# Substitutions in a helical minibinder against YlxP

The binder covers a patch of YlxP where hydrophobic side chains from β-strands lie together, bordered by loops, part of a helix and several charged residues. It is a minibinder of 64 residues that meets this surface with its first two helices. Every structure and every effect on binding described here is computed, not measured.

Target sequence: MKITTLKIELFIKESQSLKDKRRVIKSLIDRIKNRYNVSIAEVGDNDSYKKSTIGLALVSNDVKFNDRQAKEILDFIYANPFVIIVKSETEIW

Starting binder sequence: MNPEALRAFQAAFDSMIEQLERRGGSDEDYDDVFDFLEDEFADELPDFFESEEGRRLRRRRRSQ

Co-folded model of the target and the binder:
């Protein structure tokens, strides 16, 4: 069993309230869940309207498969016009 | 000055600015990103943002 985790810090463009951020982050998380077999949630900066930290976990029998999925998810996030990736961290368990 | 922190800052700055330029970010977005990064790195780069290099970077809205 191979587990890859990804932790992503996001800056929320043009957010003026927690409601604005929550709308953006919920939409992003839901889209990722619909496209990828992943466990995902906001895991930090819940009280900030400008920043969010997202954590996700990929499980399979193949590290290379998990790495490809992680890259696709990062590319999907990069394409979102409402967020900017501050940094990301990948770990293999 | 912490060279590892400076490299991390520069990498984040370059990446965030590239993302803004791809989307047509405003001057306000650029200022918000710079302010955000200054706050994130204030403890690790205490003198950089007051240095000539830091001031030049703040004055440039876009790299060339």
């Amino acid at each position: 069993m191979k587990i890859t985790t990804l932790k992503i810090e996001l800056f929320i463009k043009e957010s003026q309230s927690l409601k604005d951020k929550r709308r953006v982050i919920k939409s992003l998380i839901d889209r990722i869940k619909n496209r990828y077999n992943v466990s995902i949630a906001e895991v930090g900066d819940n009280d900030s309207y400008k920043k969010s930290t997202i954590g996700l976990a990929l499980v399979s029998n193949d590290v290379k498969f998990n790495d490809r999925q992680a890259k696709e998810i990062l590319d999907f996030i990069y394409a979102n016009p409402f967020v900017i990736i501050v940094k990301s961290e990948t770990e293999i368990w | 000055m912490n060279p590892e922190a400076l490299r991390a800052f520069q990498a984040a700055f370059d990446s965030m600015i590239e993302q803004l330029e791809r989307r047509g970010g405003s001057d306000e977005d650029y200022d918000d990103v710079f302010d955000f990064l200054e706050d994130e790195f204030a403890d690790e780069l205490p003198d950089f943002f007051e240095s000539e290099e830091g001031r030049r970077l703040r004055r440039r809205r876009r790299s060339q």

In the starting model, binder residues M16 and F36 lie over the patch formed by target F11, I84 and V86. Along helix 1, Q19 and R23 reach the target backbone between Y78 and I85, while on helix 2, D29 and E40 pair with target K13 and K51. Each mutant is made from, and compared with, the parent sequence, meaning the best design up to that point.

## The hydrophobic patch and its rim

Computed for M16W: weaker binding to the target. The methionine on helix 1 rests against target F11, I84 and V86, whereas the tryptophan mutant has no reliable placement on the target. A large, rigid indole probably cannot fit where a slim, flexible chain does.

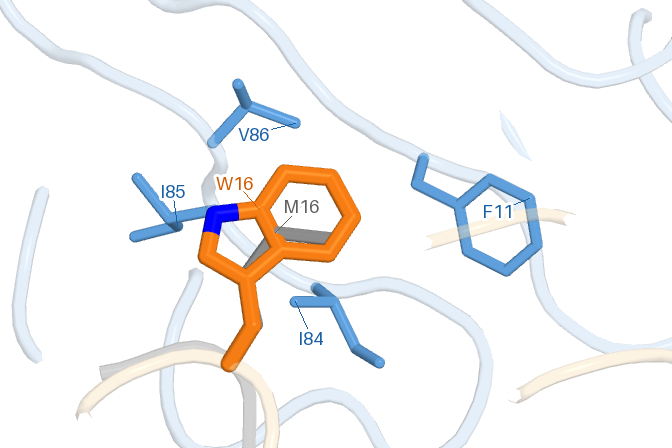
M16W beside target F11, I84, I85 and V86, with the old side chain in gray, the new one in orange and target residues in blue. Here and below, any dashes link polar atoms that lie close in one sampled model; the text counts only contacts that most of the models share.

F36A: a worse binder, by prediction. The phenylalanine on helix 2 covers target F11, K51 and V86, and with alanine the binding arrangement becomes uncertain. A methyl group presumably leaves much of that nonpolar surface uncovered.

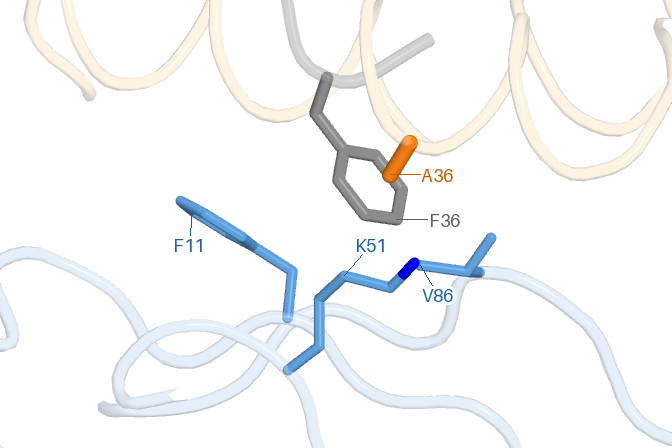
F36A with target F11, K51 and V86.

For the binder in complex with the target, E40V is modelled as an affinity-reducing change. This helix 2 glutamate forms a salt bridge with target K51, although it also sits near the like charge of target E9. Valine yields no dependable model of the complex, which suggests that a polar partner for the lysine is worth more than relief from that repulsion. The starting design remains the parent sequence.

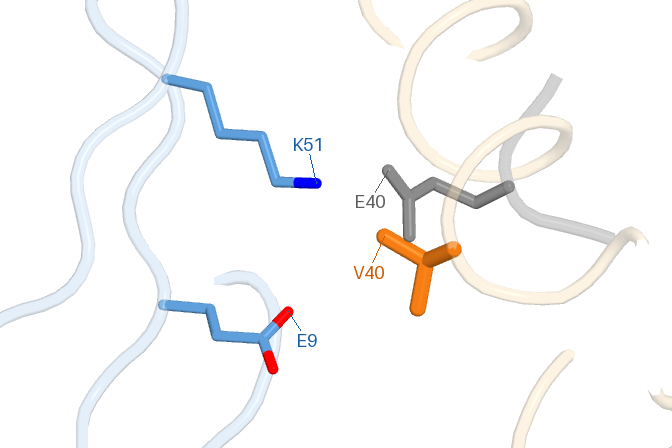
E40V with target E9 and K51.

## The early turns of helix 2

After D32E, the binder is expected to gain affinity over the parent sequence. The aspartate only grazes target F11 and K50. Glutamate, one methylene longer, lies against F11 and hydrogen-bonds to the backbone of target E14, so the benefit plausibly comes from added reach at the same charge. Elsewhere, binder L20 loses contact with target K13, binder R23 comes near that lysine, and binder E40 is no longer close to target E9. D32E is carried forward.

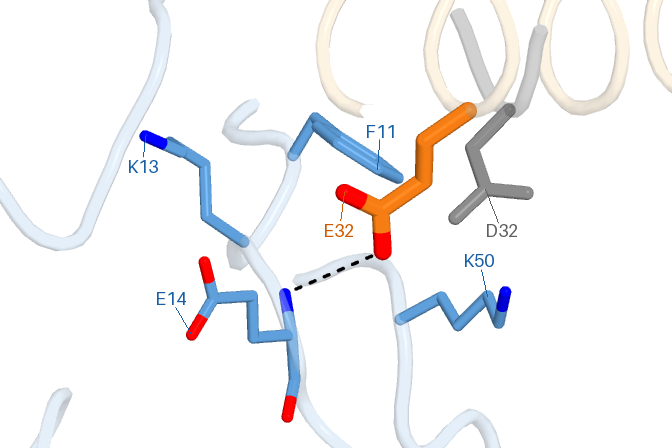
D32E with target F11, K13, E14 and K50.

For the binder carrying E28A, predicted association with the target is on par with the parent sequence. Neither side chain makes a lasting target contact from this helix 2 position, so the charge appears dispensable for binding. The parent keeps E28.

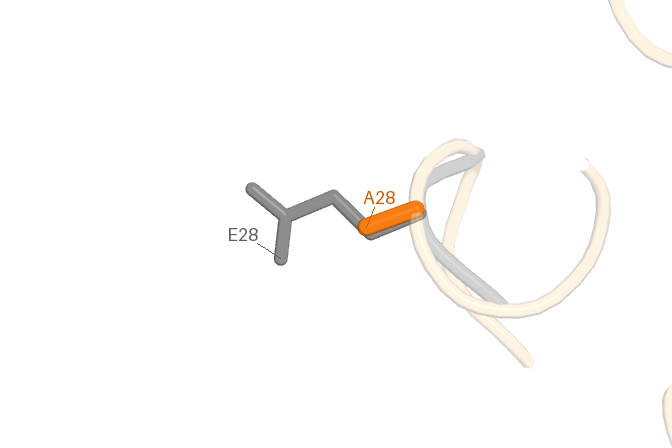
E28A, with no target residue near enough to be drawn.

## Along the target's strands

Computed for Q19N: weaker binding than the parent sequence. From helix 1, the glutamine lies against target Y78, I84 and I85 and hydrogen-bonds to the I85 backbone. The asparagine mutant cannot be placed with confidence. It keeps the amide but is one methylene shorter, probably too short to make the same backbone bond and packing.

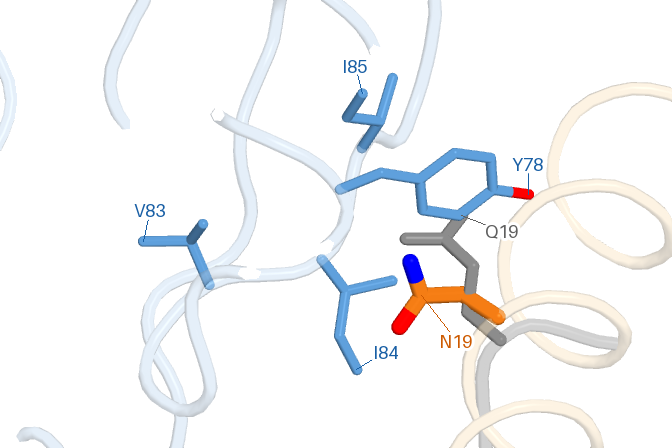
Q19N with target Y78, V83, I84 and I85.

E40K: a worse binder in the model. The glutamate's packing and salt bridge with target K51 give way to a salt bridge between the new lysine and target E9. Binder E32 also trades its bond to the target E14 backbone for a salt bridge with target K50, while binder L20 regains target K13 and binder R23 moves away from it. The new charge pairs apparently do not repay what is lost, and E40 stays.

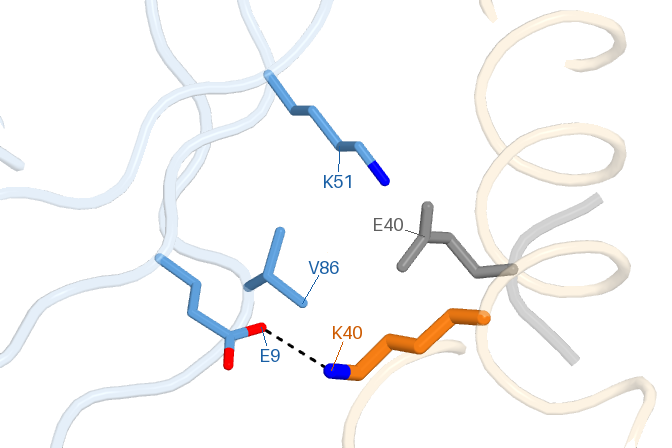
E40K with target E9, K51 and V86.

In the complex, F36D is predicted to be a strongly affinity-reducing change. The ring that covers target F11, K51 and V86 is gone, and no trustworthy bound arrangement emerges. Even with a lysine nearby, a short carboxylate is likely a poor match here, since it must shed water to sit against nonpolar side chains.

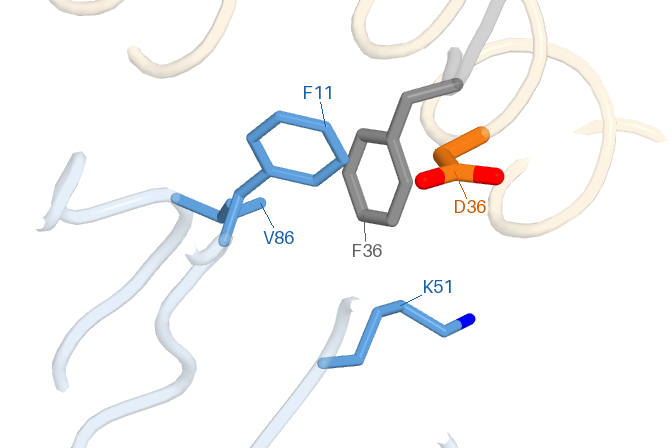
F36D with target F11, K51 and V86.

## The polar borders of the interface

After D39E, the binder is expected to match the parent sequence in affinity. Neither acid engages the target steadily from this helix 2 position. The same lengthening that helps at position 32 seems to have nothing to reach here, and it is not retained.

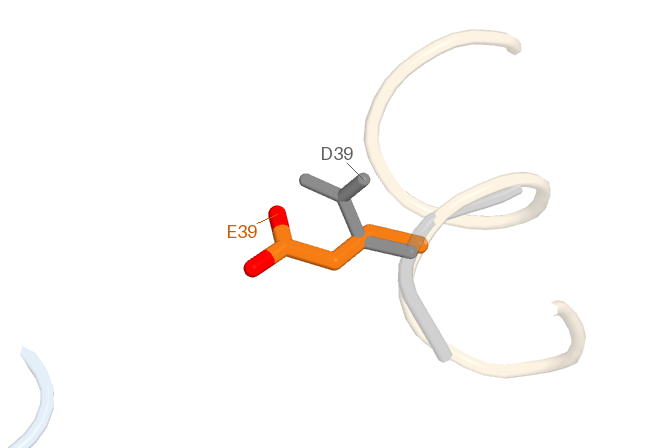
D39E, with no target residue within drawing distance.

With R23Q, modelled association is about level with the parent sequence. The helix 1 arginine touches target P81 but lies near the positive charge of target K13. Glutamine keeps the P81 contact and hydrogen-bonds to K13 and to the backbone of target N80 and V83. Binder L20 also meets K13, binder R22 bonds to the target Y78 backbone, and binder E32 pairs with target K50. These added contacts bring no clear advantage, so the parent keeps R23.

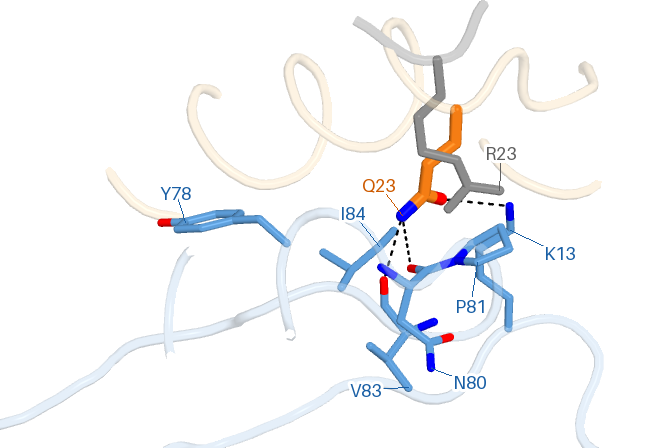
R23Q with target K13, Y78, N80, P81, V83 and I84.

Computed for S15T: tighter binding to the target. The serine on helix 1 just brushes target I85, and threonine brushes both I85 and V86. Its extra methyl group may add a little cover at the edge of the hydrophobic patch, though contacts this light do not establish a cause. S15T joins D32E in the parent sequence.

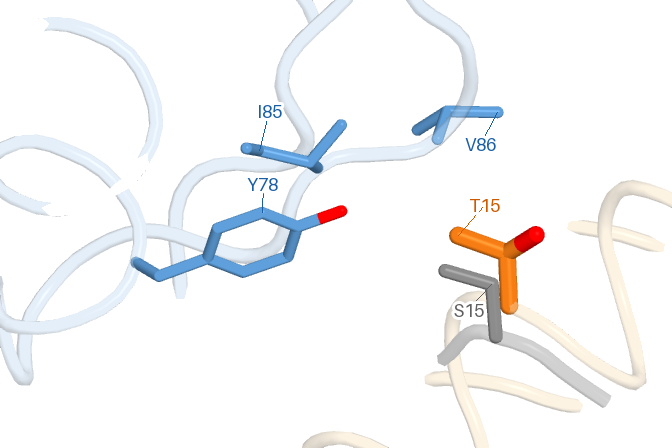
S15T with target Y78, I85 and V86.

E40Q: essentially no change in predicted binding. The salt bridge with target K51 becomes a hydrogen bond to the same lysine. Set beside the valine and lysine mutants, this suggests that position 40 needs a hydrogen-bond acceptor more than a full negative charge. The parent keeps glutamate.

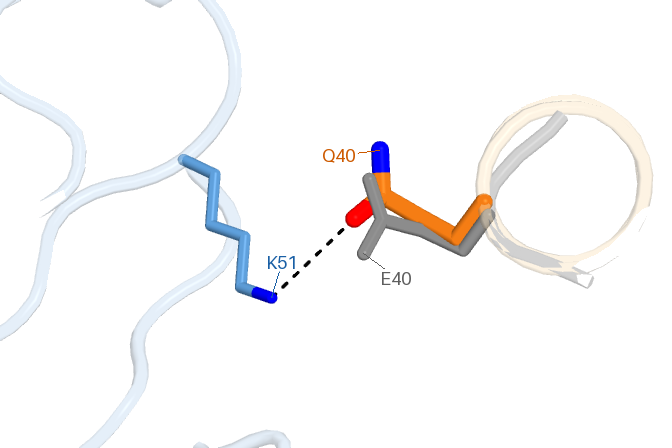
E40Q with target K51.

## Along helix 1

For the bound minibinder, F13Y is computed to be an affinity-enhancing change. Neither ring has a steady contact with the target, and the one difference elsewhere is that binder L20 stops resting on target I84. The contacts do not explain this gain. F13Y is carried forward with S15T and D32E.

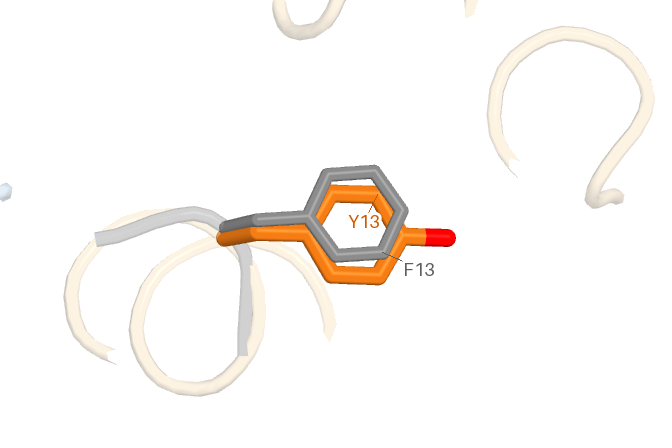
F13Y, with no target residue close enough to appear.

After A11S, the binder is predicted to show parity with the parent sequence. Binder position 11 has no lasting target contact with either small side chain, so the new hydroxyl presumably finds no partner there. Alanine stays.

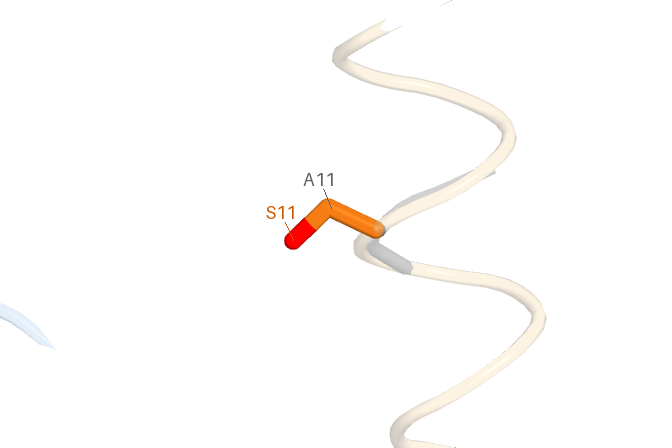
A11S, with no target residue in drawing range.

For the binder carrying R23V, computed association is disfavored relative to the parent sequence. In the current parent, the arginine hydrogen-bonds to the backbone of target Y78, N80 and V83, despite its proximity to target K13. Valine makes no steady contact. Short and nonpolar, it probably can neither reach nor satisfy the backbone groups around this loop.

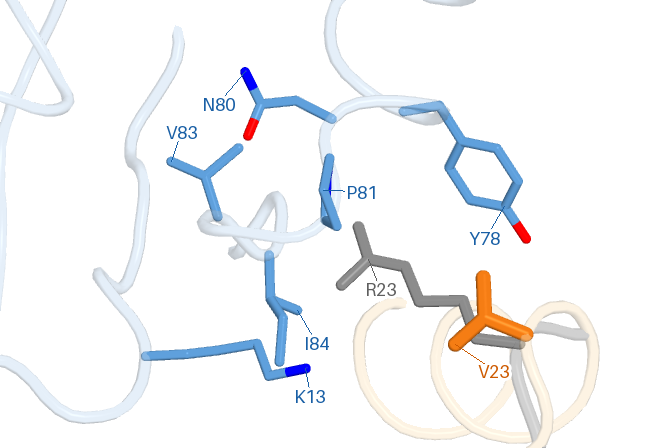
R23V with target K13, Y78, N80, P81, V83 and I84.

Computed for M16F: much weaker binding to the target. Methionine fits against target F11, I84 and V86, but with phenylalanine the binder's position is unresolved. Together with the tryptophan mutant, this implies that hydrophobicity alone is insufficient and that the site suits a narrow, flexible chain better than a ring.

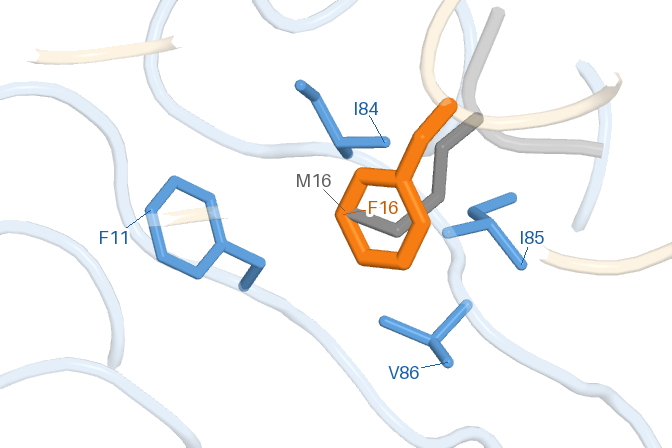
M16F with target F11, I84, I85 and V86.

A12N: no appreciable change in modelled binding. Alanine only skims target V86, while asparagine settles against it, and binder L20 recovers its contact with target I84. The cost of partly burying a polar amide may offset the added packing. The substitution is not kept.

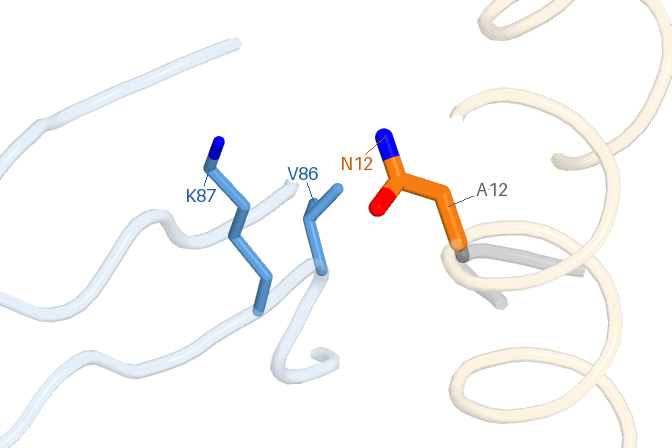
A12N with target V86 and K87.

## Beside target K51 and the P81 loop

In the complex with YlxP, E40F is predicted to reduce affinity. The ring lies against target K51, replacing the glutamate's salt bridge with nonpolar contact. Like valine, it cannot accept a conventional hydrogen bond from the lysine, and packing seems an inadequate substitute. The parent sequence is unchanged.

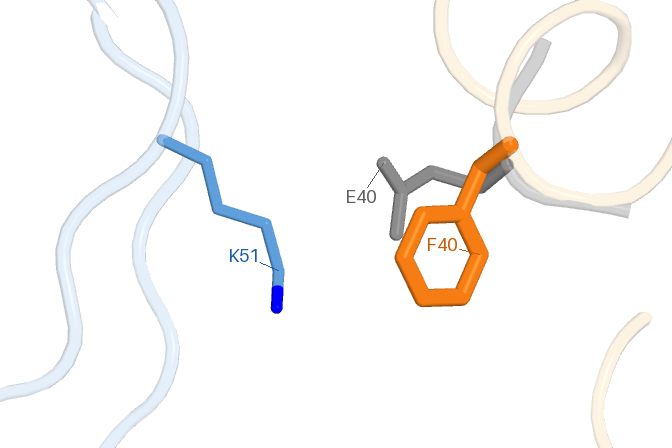
E40F with target K51.

After R23H, the binder is expected to lose affinity relative to the parent sequence. Of the arginine's bonds to the backbone of target Y78, N80 and V83, histidine keeps only the one to Y78, although binder L20 regains target I84. The compact ring probably reaches into the loop less well than arginine or glutamine, and R23 stays.

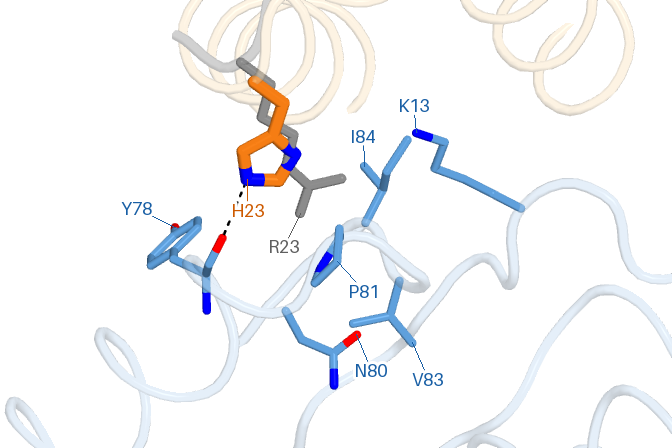
R23H with target K13, Y78, N80, P81, V83 and I84.

## The whole interface

The best design carries F13Y+S15T+D32E. It is predicted to bind far better than the starting design, and its interface is modelled with confidence.

Final binder sequence: MNPEALRAFQAAYDTMIEQLERRGGSDEDYDEVFDFLEDEFADELPDFFESEEGRRLRRRRRSQ

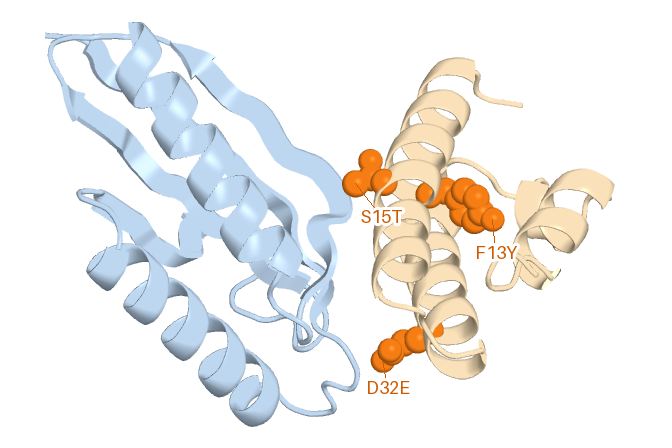
The final complex, with the target in pale blue, the binder in pale orange and the side chains that differ from the start as orange spheres.

The predictions favor a binder that covers target F11, I84 and V86 with a flexible methionine at position 16 and a phenylalanine at position 36. Around this center they favor polar side chains long enough to reach the target backbone: glutamine at 19 for I85, arginine or glutamine at 23 for the stretch around N80 and V83, and glutamate at 32 for E14. Position 40 does best with glutamate or glutamine as a partner for target K51. Threonine at 15 and tyrosine at 13 are also favored, for reasons the contacts leave largely open.

The changes to avoid, by these predictions, are aromatic rings at binder position 16, alanine or aspartate at 36, a shorter amide at 19, valine or histidine at 23, and nonpolar or positive side chains at 40. The substitutions tried at binder positions 11, 12, 28 and 39 make little difference to computed binding, and extra contacts alone do not guarantee a predicted gain.